# Mutations in a nanobody against a Burkholderia DUF4440 domain-containing protein

The target was a DUF4440 domain-containing protein from Burkholderia.

Target sequence: MEPRFTLAQMRDVWIDAYRHADVEQFDFVASPNFFVLHEAHIRTKAQFLARMRVVAAERASNRSGIAYRDETMQIVTRGQRATITGIGTVRINQAIDSRFNFVEQWCVIDARWRIASLRHEHK

Starting nanobody sequence: EVQLVESGGGLVQPGGSLRLSCAASGFSISLSSASWVRQAPGKGLEWIGRISFLGRIRYNPSLKSLVTISRDNSKNTLYLQMNSLRAEDTATYYCARENVSRDSFDYWGQGTTVTVSS

Predicted starting complex, target first:
């Protein structure tokens, strides 16, 4: 059964959640067993969402223009799983804030593309 | 082709209410984040509020008590309800689709004009 939203559409929701620190949208897109590997630290879904709540509170008092760009991106889809890899750039107020290698693992769960894991390594 | 068409503007007396509509075509409003923005004559743009993909709404704090944003996915339409209107609310009102990657808008409507005058 095909998922209701495409992988690209669900990834757009993920990027939108990042730019707005929208914890509800993060929770919607992240799979139940989602984890993040950032540099060398692993966060579970619960730990990631808790961190994002802190970020959201901090941003409520300081609205910065946040932009994200896939500098490079490759998608490999195999049935109900996909891997997205590339280099991403985050800008805050037009200045580069970070640049990183990313690996995203996506899978279809309950007829919806969800992100199962995220790895970031700064360049 | 992506289009946004605002409607429902007009002349209204102070203290009155008005509901604006934004009809979307060429994309699904339920798959986008969108905002209402206004521009008073001779002034800059003022953000009113946004609705996210999941339907979460955020308002400009200075306007929060005066406006309500809603969305009807079956009609592919975004709404702005305005109450207790005053002369300072005279403006052209736009809906705009948010760019996913940047703090900007990639598509705008042509706007609908609201005039609050006795």
């Amino acid at each position: 059964m095909e998922p209701r939203f495409t992988l690209a559409q669900m990834r757009d929701v993920w990027i939108d959640a990042y730019r707005h620190a929208d914890v509800e949208q993060f929770d919607f897109v992240a799979s139940p067993n989602f984890f993040v590997l950032h540099e060398a630290h692993i966060r579970t879904k619960a730990q990631f969402l808790a961190r994002m709540r802190v970020v959201a509170a901090e941003r409520a008092s300081n609205r910065s223009g946040i932009a994200y760009r896939d500098e490079t991106m490759q998608i490999v889809t195999r049935g109900q799983r996909a891997t997205i890899t590339g280099i991403g750039t985050v800008r805050i107020n037009q200045a580069i804030d970070s640049r990183f290698n990313f690996v995203e693992q996506w899978c279809v769960i309950d007829a919806r593309w969800r992100i199962a894991s995220l790895r970031h390594e700064h360049k | 082709e992506v289009q946004l068409v605002e409607s429902g503007g007009g002349l209204v007396q102070p203290g009155g209410s008005l509901r604006l509509s934004c009809a979307a075509s060429g994309f699904s409003i339920s798959l986008s984040s969108a905002s209402w923005v206004r521009q008073a004559p001779g002034k800059g743009l003022e953000w009113i509020g946004r609705i996210s993909f999941l339907g979460r709404i955020r308002y400009n704090p200075s306007l929060k008590s005066l406006v309500t944003i809603s969305r009807d996915n079956s009609k592919n339409t975004l709404y702005l309800q305005m109450n207790s209107l005053r002369a300072e609310d005279t403006a052209t009102y736009y809906c705009a689709r948010e760019n996913v990657s940047r703090d900007s808008f990639d598509y705008w409507g042509q706007g609908t004009t609201v005039t609050v005058s006795s």

All structures and binding outcomes described here were computed, not measured.

## Histidine in place of Leu54

Histidine in place of the binder's Leu54 was expected to weaken binding relative to the starting design, which remained the baseline. This CDR2 leucine had rested against target Glu24, Gln25 and Phe28. The candidate could not be placed reliably, but a polar ring may suit this partly nonpolar patch poorly.

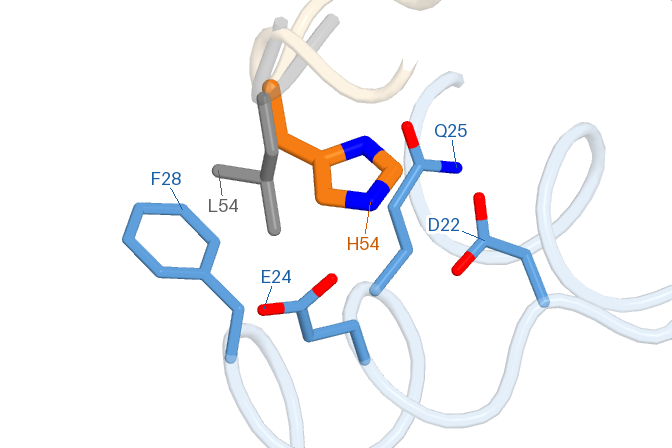
Histidine (orange) in place of binder Leu54 (gray), with target Asp22, Glu24, Gln25 and Phe28 (blue). Throughout, dashed lines are the polar contacts of just the one model drawn; the text goes by what most predictions agree on, which may be fewer bonds.

## Phenylalanine in place of Ser33

Per the model, phenylalanine in place of Ser33 probably enhanced recognition of the target greatly. The CDR1 serine had only grazed target Asp16, whereas the ring lay against Asp12, Val13 and Asp16, plausibly filling a gap along that helix. The binder shifted: its Phe53 reached target Gln9 and its Leu54 reached Phe5, while hydrogen bonds to target His20 and Gln25 were lost. This candidate became the baseline.

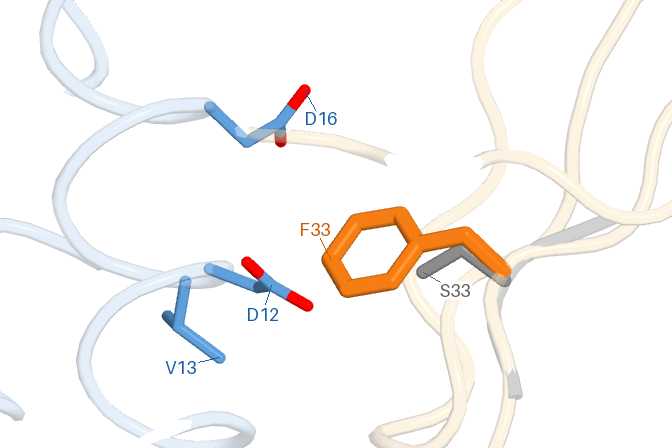
Phenylalanine in place of Ser33, with target Asp12, Val13 and Asp16.

## Arginine in place of Phe33 and tyrosine in place of Arg58

For arginine in place of Phe33 with tyrosine in place of Arg58, the predicted outcome was a large loss of affinity. In the baseline, CDR2 Arg58 formed salt bridges with target Asp16 and Asp22 and a hydrogen bond with His20. The candidate lacked both that charge and the Phe33 ring, gave no dependable structure, and was dropped. The mutations' separate effects were unresolved.

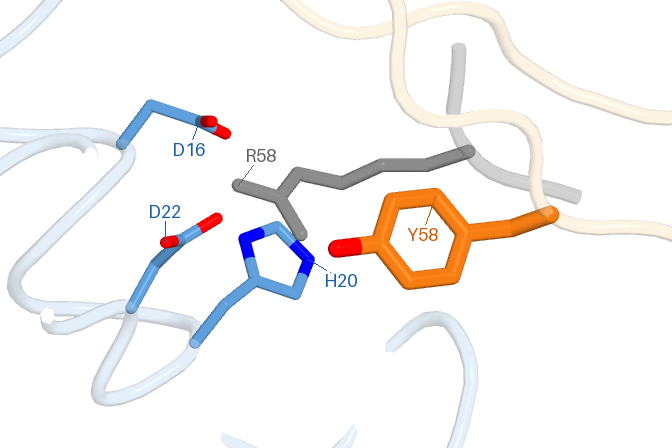
Tyrosine in place of Arg58, with target Asp16, His20 and Asp22.

## Aspartate in place of Ser101

Aspartate in place of Ser101 made the nanobody bind far worse in the prediction and was not kept. The CDR3 serine had shared a backbone hydrogen bond with target Asp70. Aspartate lost this bond and brought a negative charge close to Asp70, suggesting repulsion.

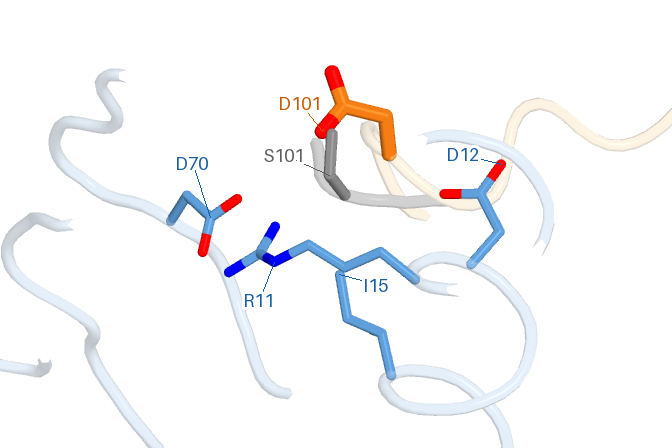
Aspartate in place of Ser101, with target Arg11, Asp12, Ile15 and Asp70.

## Asparagine in place of Arg50 and histidine in place of Phe53

There was reason to expect much weaker binding with asparagine in place of Arg50 and histidine in place of Phe53. In CDR2, Arg50 had paired with target Asp16, and Phe53 had covered target Phe5, Gln9 and Val13. No reliable complex emerged, and either the lost charge or the more polar ring could have been responsible. The baseline stood.

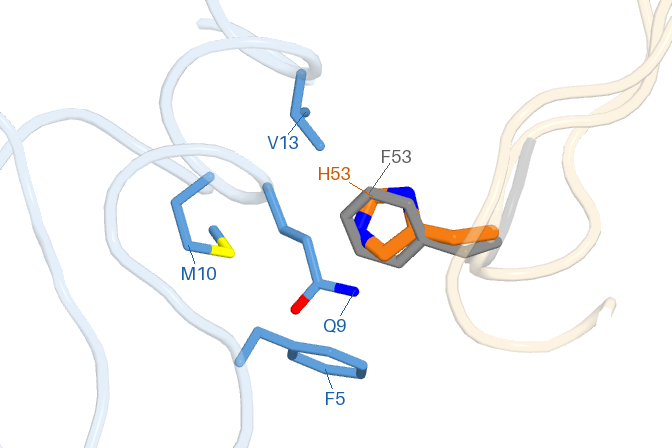
Histidine in place of Phe53, with target Phe5, Gln9, Met10 and Val13.

## Proline in place of Phe53 and threonine in place of Ser101

Proline in place of Phe53 with threonine in place of Ser101 probably impaired recognition, according to the model. Proline only skimmed target Phe5 and Val13, while threonine kept the backbone bond to target Asp70 and added packing there. Reduced nonpolar coverage was a plausible cause, although neither mutation was tested alone. Neither was retained.

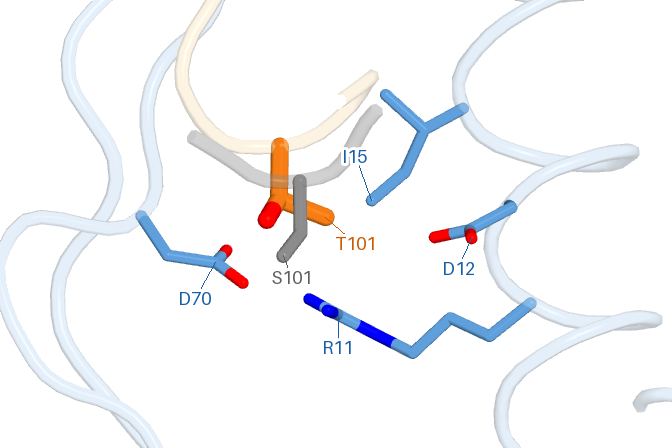
Threonine in place of Ser101, with target Arg11, Asp12, Ile15 and Asp70.

## Tyrosine in place of Phe33

The prediction for tyrosine in place of Phe33 was a large loss of affinity. The ring left target Asp12 and Val13, lay against Asp16 and His20, and hydrogen-bonded to Asp22. Backbone bonds from CDR3 to target Arg19 and Asp70 also disappeared. Accommodating the hydroxyl apparently drew the ring from its seat, and the baseline kept phenylalanine.

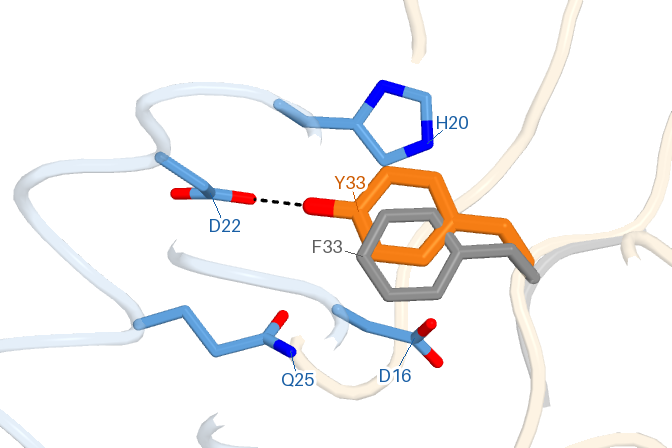
Tyrosine in place of Phe33, with target Asp16, His20, Asp22 and Gln25.

## Histidine in place of Val100

With histidine in place of Val100, the nanobody was computed to bind far worse. The CDR3 valine had nestled against target Asp12 and Ile15. Histidine kept the backbone bond to target Arg19 and added a side-chain hydrogen bond to it, but exchanged Ile15 for Asp16. Polar contact seemed a poor substitute for nonpolar packing, and valine stayed.

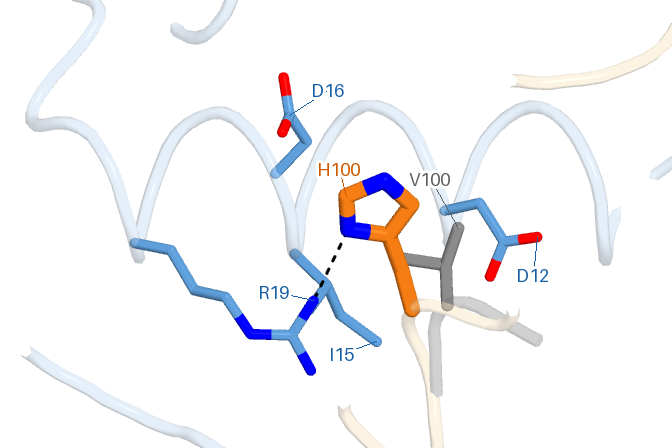
Histidine in place of Val100, with target Asp12, Ile15, Asp16 and Arg19.

## Glycine in place of Ser101

Glycine in place of Ser101 was expected to weaken binding and was set aside. The backbone bond to target Asp70 persisted, so the contacts did not explain the result. Glycine may have made CDR3 more flexible and costlier to order on binding.

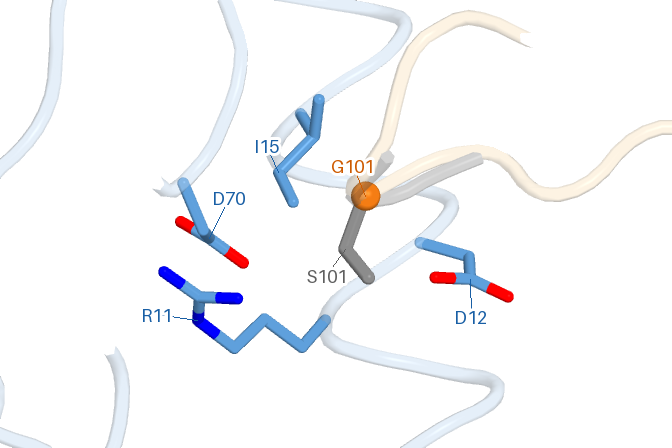
Glycine in place of Ser101, with target Arg11, Asp12, Ile15 and Asp70.

## Tyrosine in place of Arg56

Per the model, tyrosine in place of Arg56 probably impaired recognition. This CDR2 arginine had formed salt bridges with target Asp22 and Glu24 and leaned on Gln25. Tyrosine kept only the Gln25 contact, suggesting that the acidic patch favored a positive partner. The baseline was unchanged.

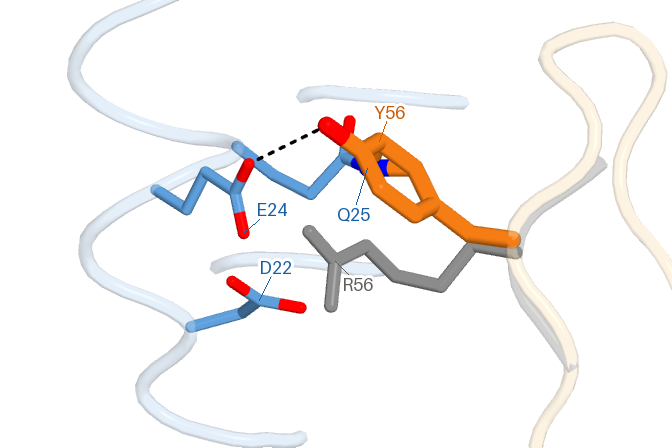
Tyrosine in place of Arg56, with target Asp22, Glu24 and Gln25.

## Threonine in place of Val100

For threonine in place of Val100, the predicted outcome was a large loss of affinity. The candidate had no trustworthy placement and was dropped. Threonine resembles valine in shape but exchanges a methyl for a hydroxyl, so polarity beside target Ile15 was a likely cause, as with histidine.

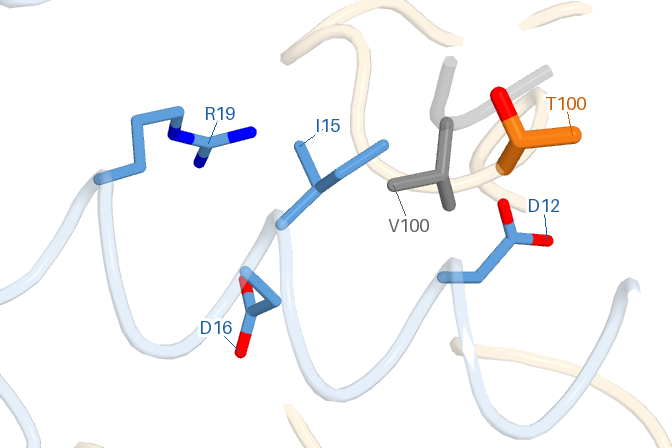
Threonine in place of Val100, with target Asp12, Ile15, Asp16 and Arg19.

## Arginine in place of Val100 and glutamine in place of Asp103

Arginine in place of Val100 with glutamine in place of Asp103 made modelled binding far worse. The arginine paired with target Asp16, but left Ile15 and approached the like charge of Arg19. Glutamine, also in CDR3, still touched target Arg19 but lacked the aspartate's salt bridge to it. Either mutation could have contributed, and neither was carried forward.

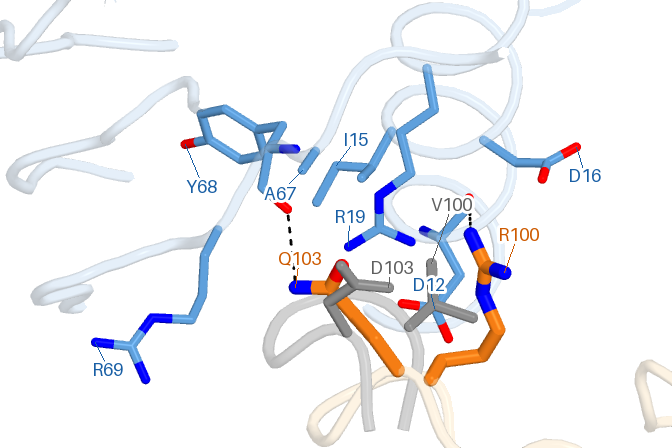
Arginine in place of Val100 and glutamine in place of Asp103, with target residues including Asp12, Ile15, Asp16 and Arg19.

## Glycine in place of Phe33

There was reason to expect much weaker binding with glycine in place of Phe33. Glycine made no lasting contact, and the binder shifted, separating its Phe53 from target Gln9 and its Leu54 from target Phe5. Those contacts had arrived with the ring, which therefore appeared to help position CDR2. Phenylalanine was retained.

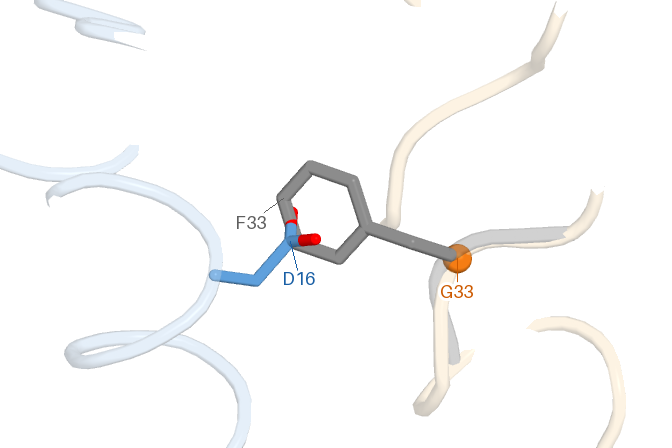
Glycine in place of Phe33, with target Asp16.

## Aspartate in place of Leu31

According to the model, aspartate in place of Leu31 probably enhanced recognition. This CDR1 position gave up its packing against target Phe5 and kept its backbone bond to Gln9. No new contact accounted for the gain, although aspartate may have suited a partly exposed site better. This candidate became the baseline.

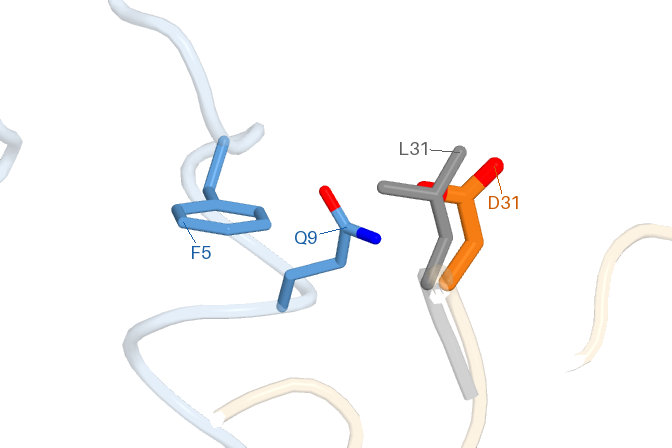
Aspartate in place of Leu31, with target Phe5 and Gln9.

## Isoleucine in place of Leu54

The prediction for isoleucine in place of Leu54 was a loss of affinity, and leucine stayed. Both isomers touched target Phe5, Val13 and Phe28, leaving the difference unexplained by contacts. Together with the histidine result, this suggested that shape mattered as well as nonpolar character.

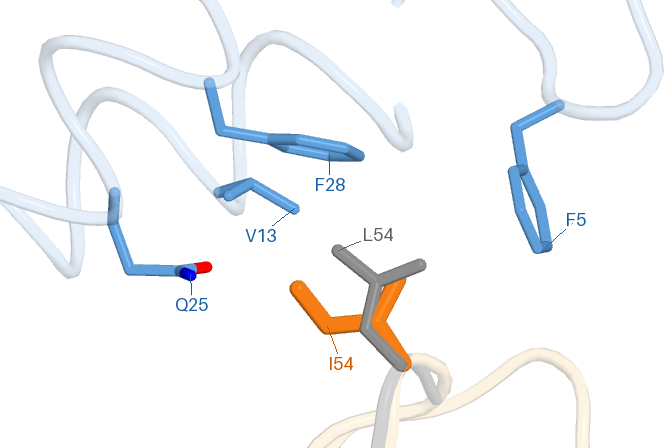
Isoleucine in place of Leu54, with target Phe5, Val13, Gln25 and Phe28.

## Methionine in place of Ala34 and glutamate in place of Arg102

With methionine in place of Ala34 and glutamate in place of Arg102, the nanobody was predicted to bind better. The CDR3 arginine had only brushed target Arg69 and Asp70, whereas glutamate formed a salt bridge with Arg69. Position 34 in CDR1 made no sustained target contact in either form.

Elsewhere, binder Ser30 and Asp31 gained hydrogen bonds to target Arg4 and Gln9, respectively, while binder Arg58 and Glu98 lost salt bridges to target Asp16 and Arg19. Charge reversal offered the simplest explanation, but an indirect effect of methionine could not be excluded. Both mutations entered the baseline.

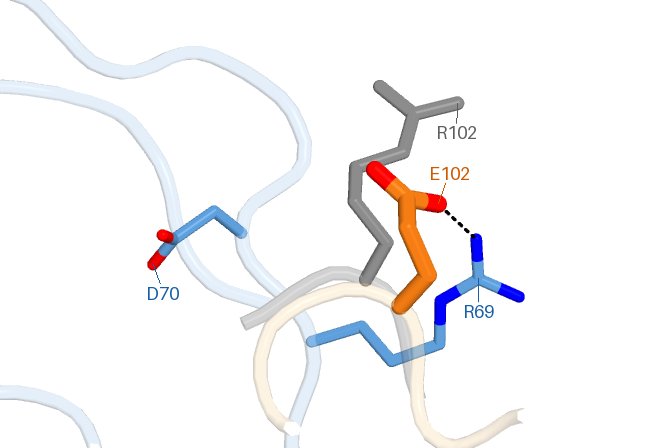
Glutamate in place of Arg102, with target Arg69 and Asp70.

## Arginine in place of Ser101

Arginine in place of Ser101 was expected to weaken binding and was not kept. Serine made only marginal contact in this baseline. Arginine formed salt bridges with target Asp12 and Asp70, but approached positively charged Arg11 and lay against Ile15, which binder Val100 no longer packed against. Repulsion and the displaced valine may have outweighed the new pairings.

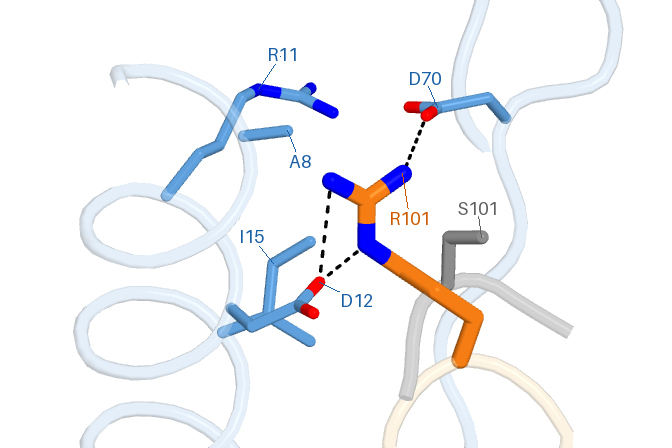
Arginine in place of Ser101, with target Ala8, Arg11, Asp12, Ile15 and Asp70.

## The final design and the target's preferences

The best design carried Asp31, Phe33, Met34 and Glu102. It had a confidently modelled interface and was predicted to bind far better than the starting nanobody.

Final sequence: EVQLVESGGGLVQPGGSLRLSCAASGFSISDSFMSWVRQAPGKGLEWIGRISFLGRIRYNPSLKSLVTISRDNSKNTLYLQMNSLRAEDTATYYCARENVSEDSFDYWGQGTTVTVSS

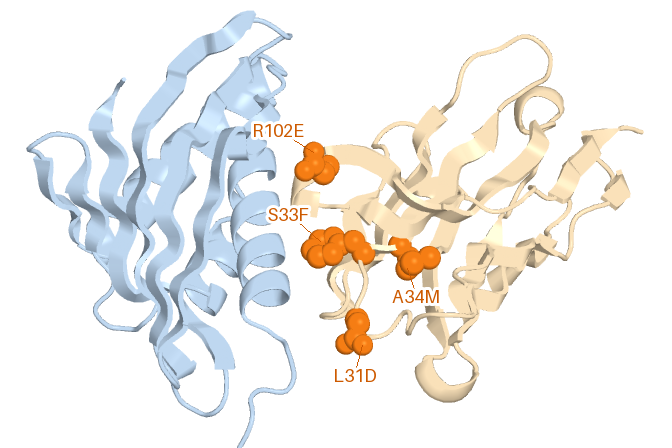
The final complex, with the target in pale blue, the binder in pale orange and side chains that differ from the start as orange spheres.

The predictions favored a binder with a closely fitted nonpolar core: Phe33 against target Asp12, Val13 and Asp16, Phe53 and Leu54 around target Phe5 and Val13, and Val100 against target Ile15.

Around that core, they favored complementary charges. Binder Arg50 met target Asp16, and binder Arg56 met Asp22 and Glu24. The binder's acidic Asp31, Glu102 and Asp103 paired with target Arg4, Arg69 and Arg19, respectively. At binder position 101, small, neutral serine fared better than aspartate, glycine or arginine.

The predictions disfavored polar residues in the core, removal of the Phe33 ring, loss of the Arg56 charge and an acid at position 101 beside target Asp70. Even close relatives (tyrosine at 33, isoleucine at 54 and threonine at 100) lowered predicted affinity, and added polar bonds did not appear to compensate for disturbed core packing.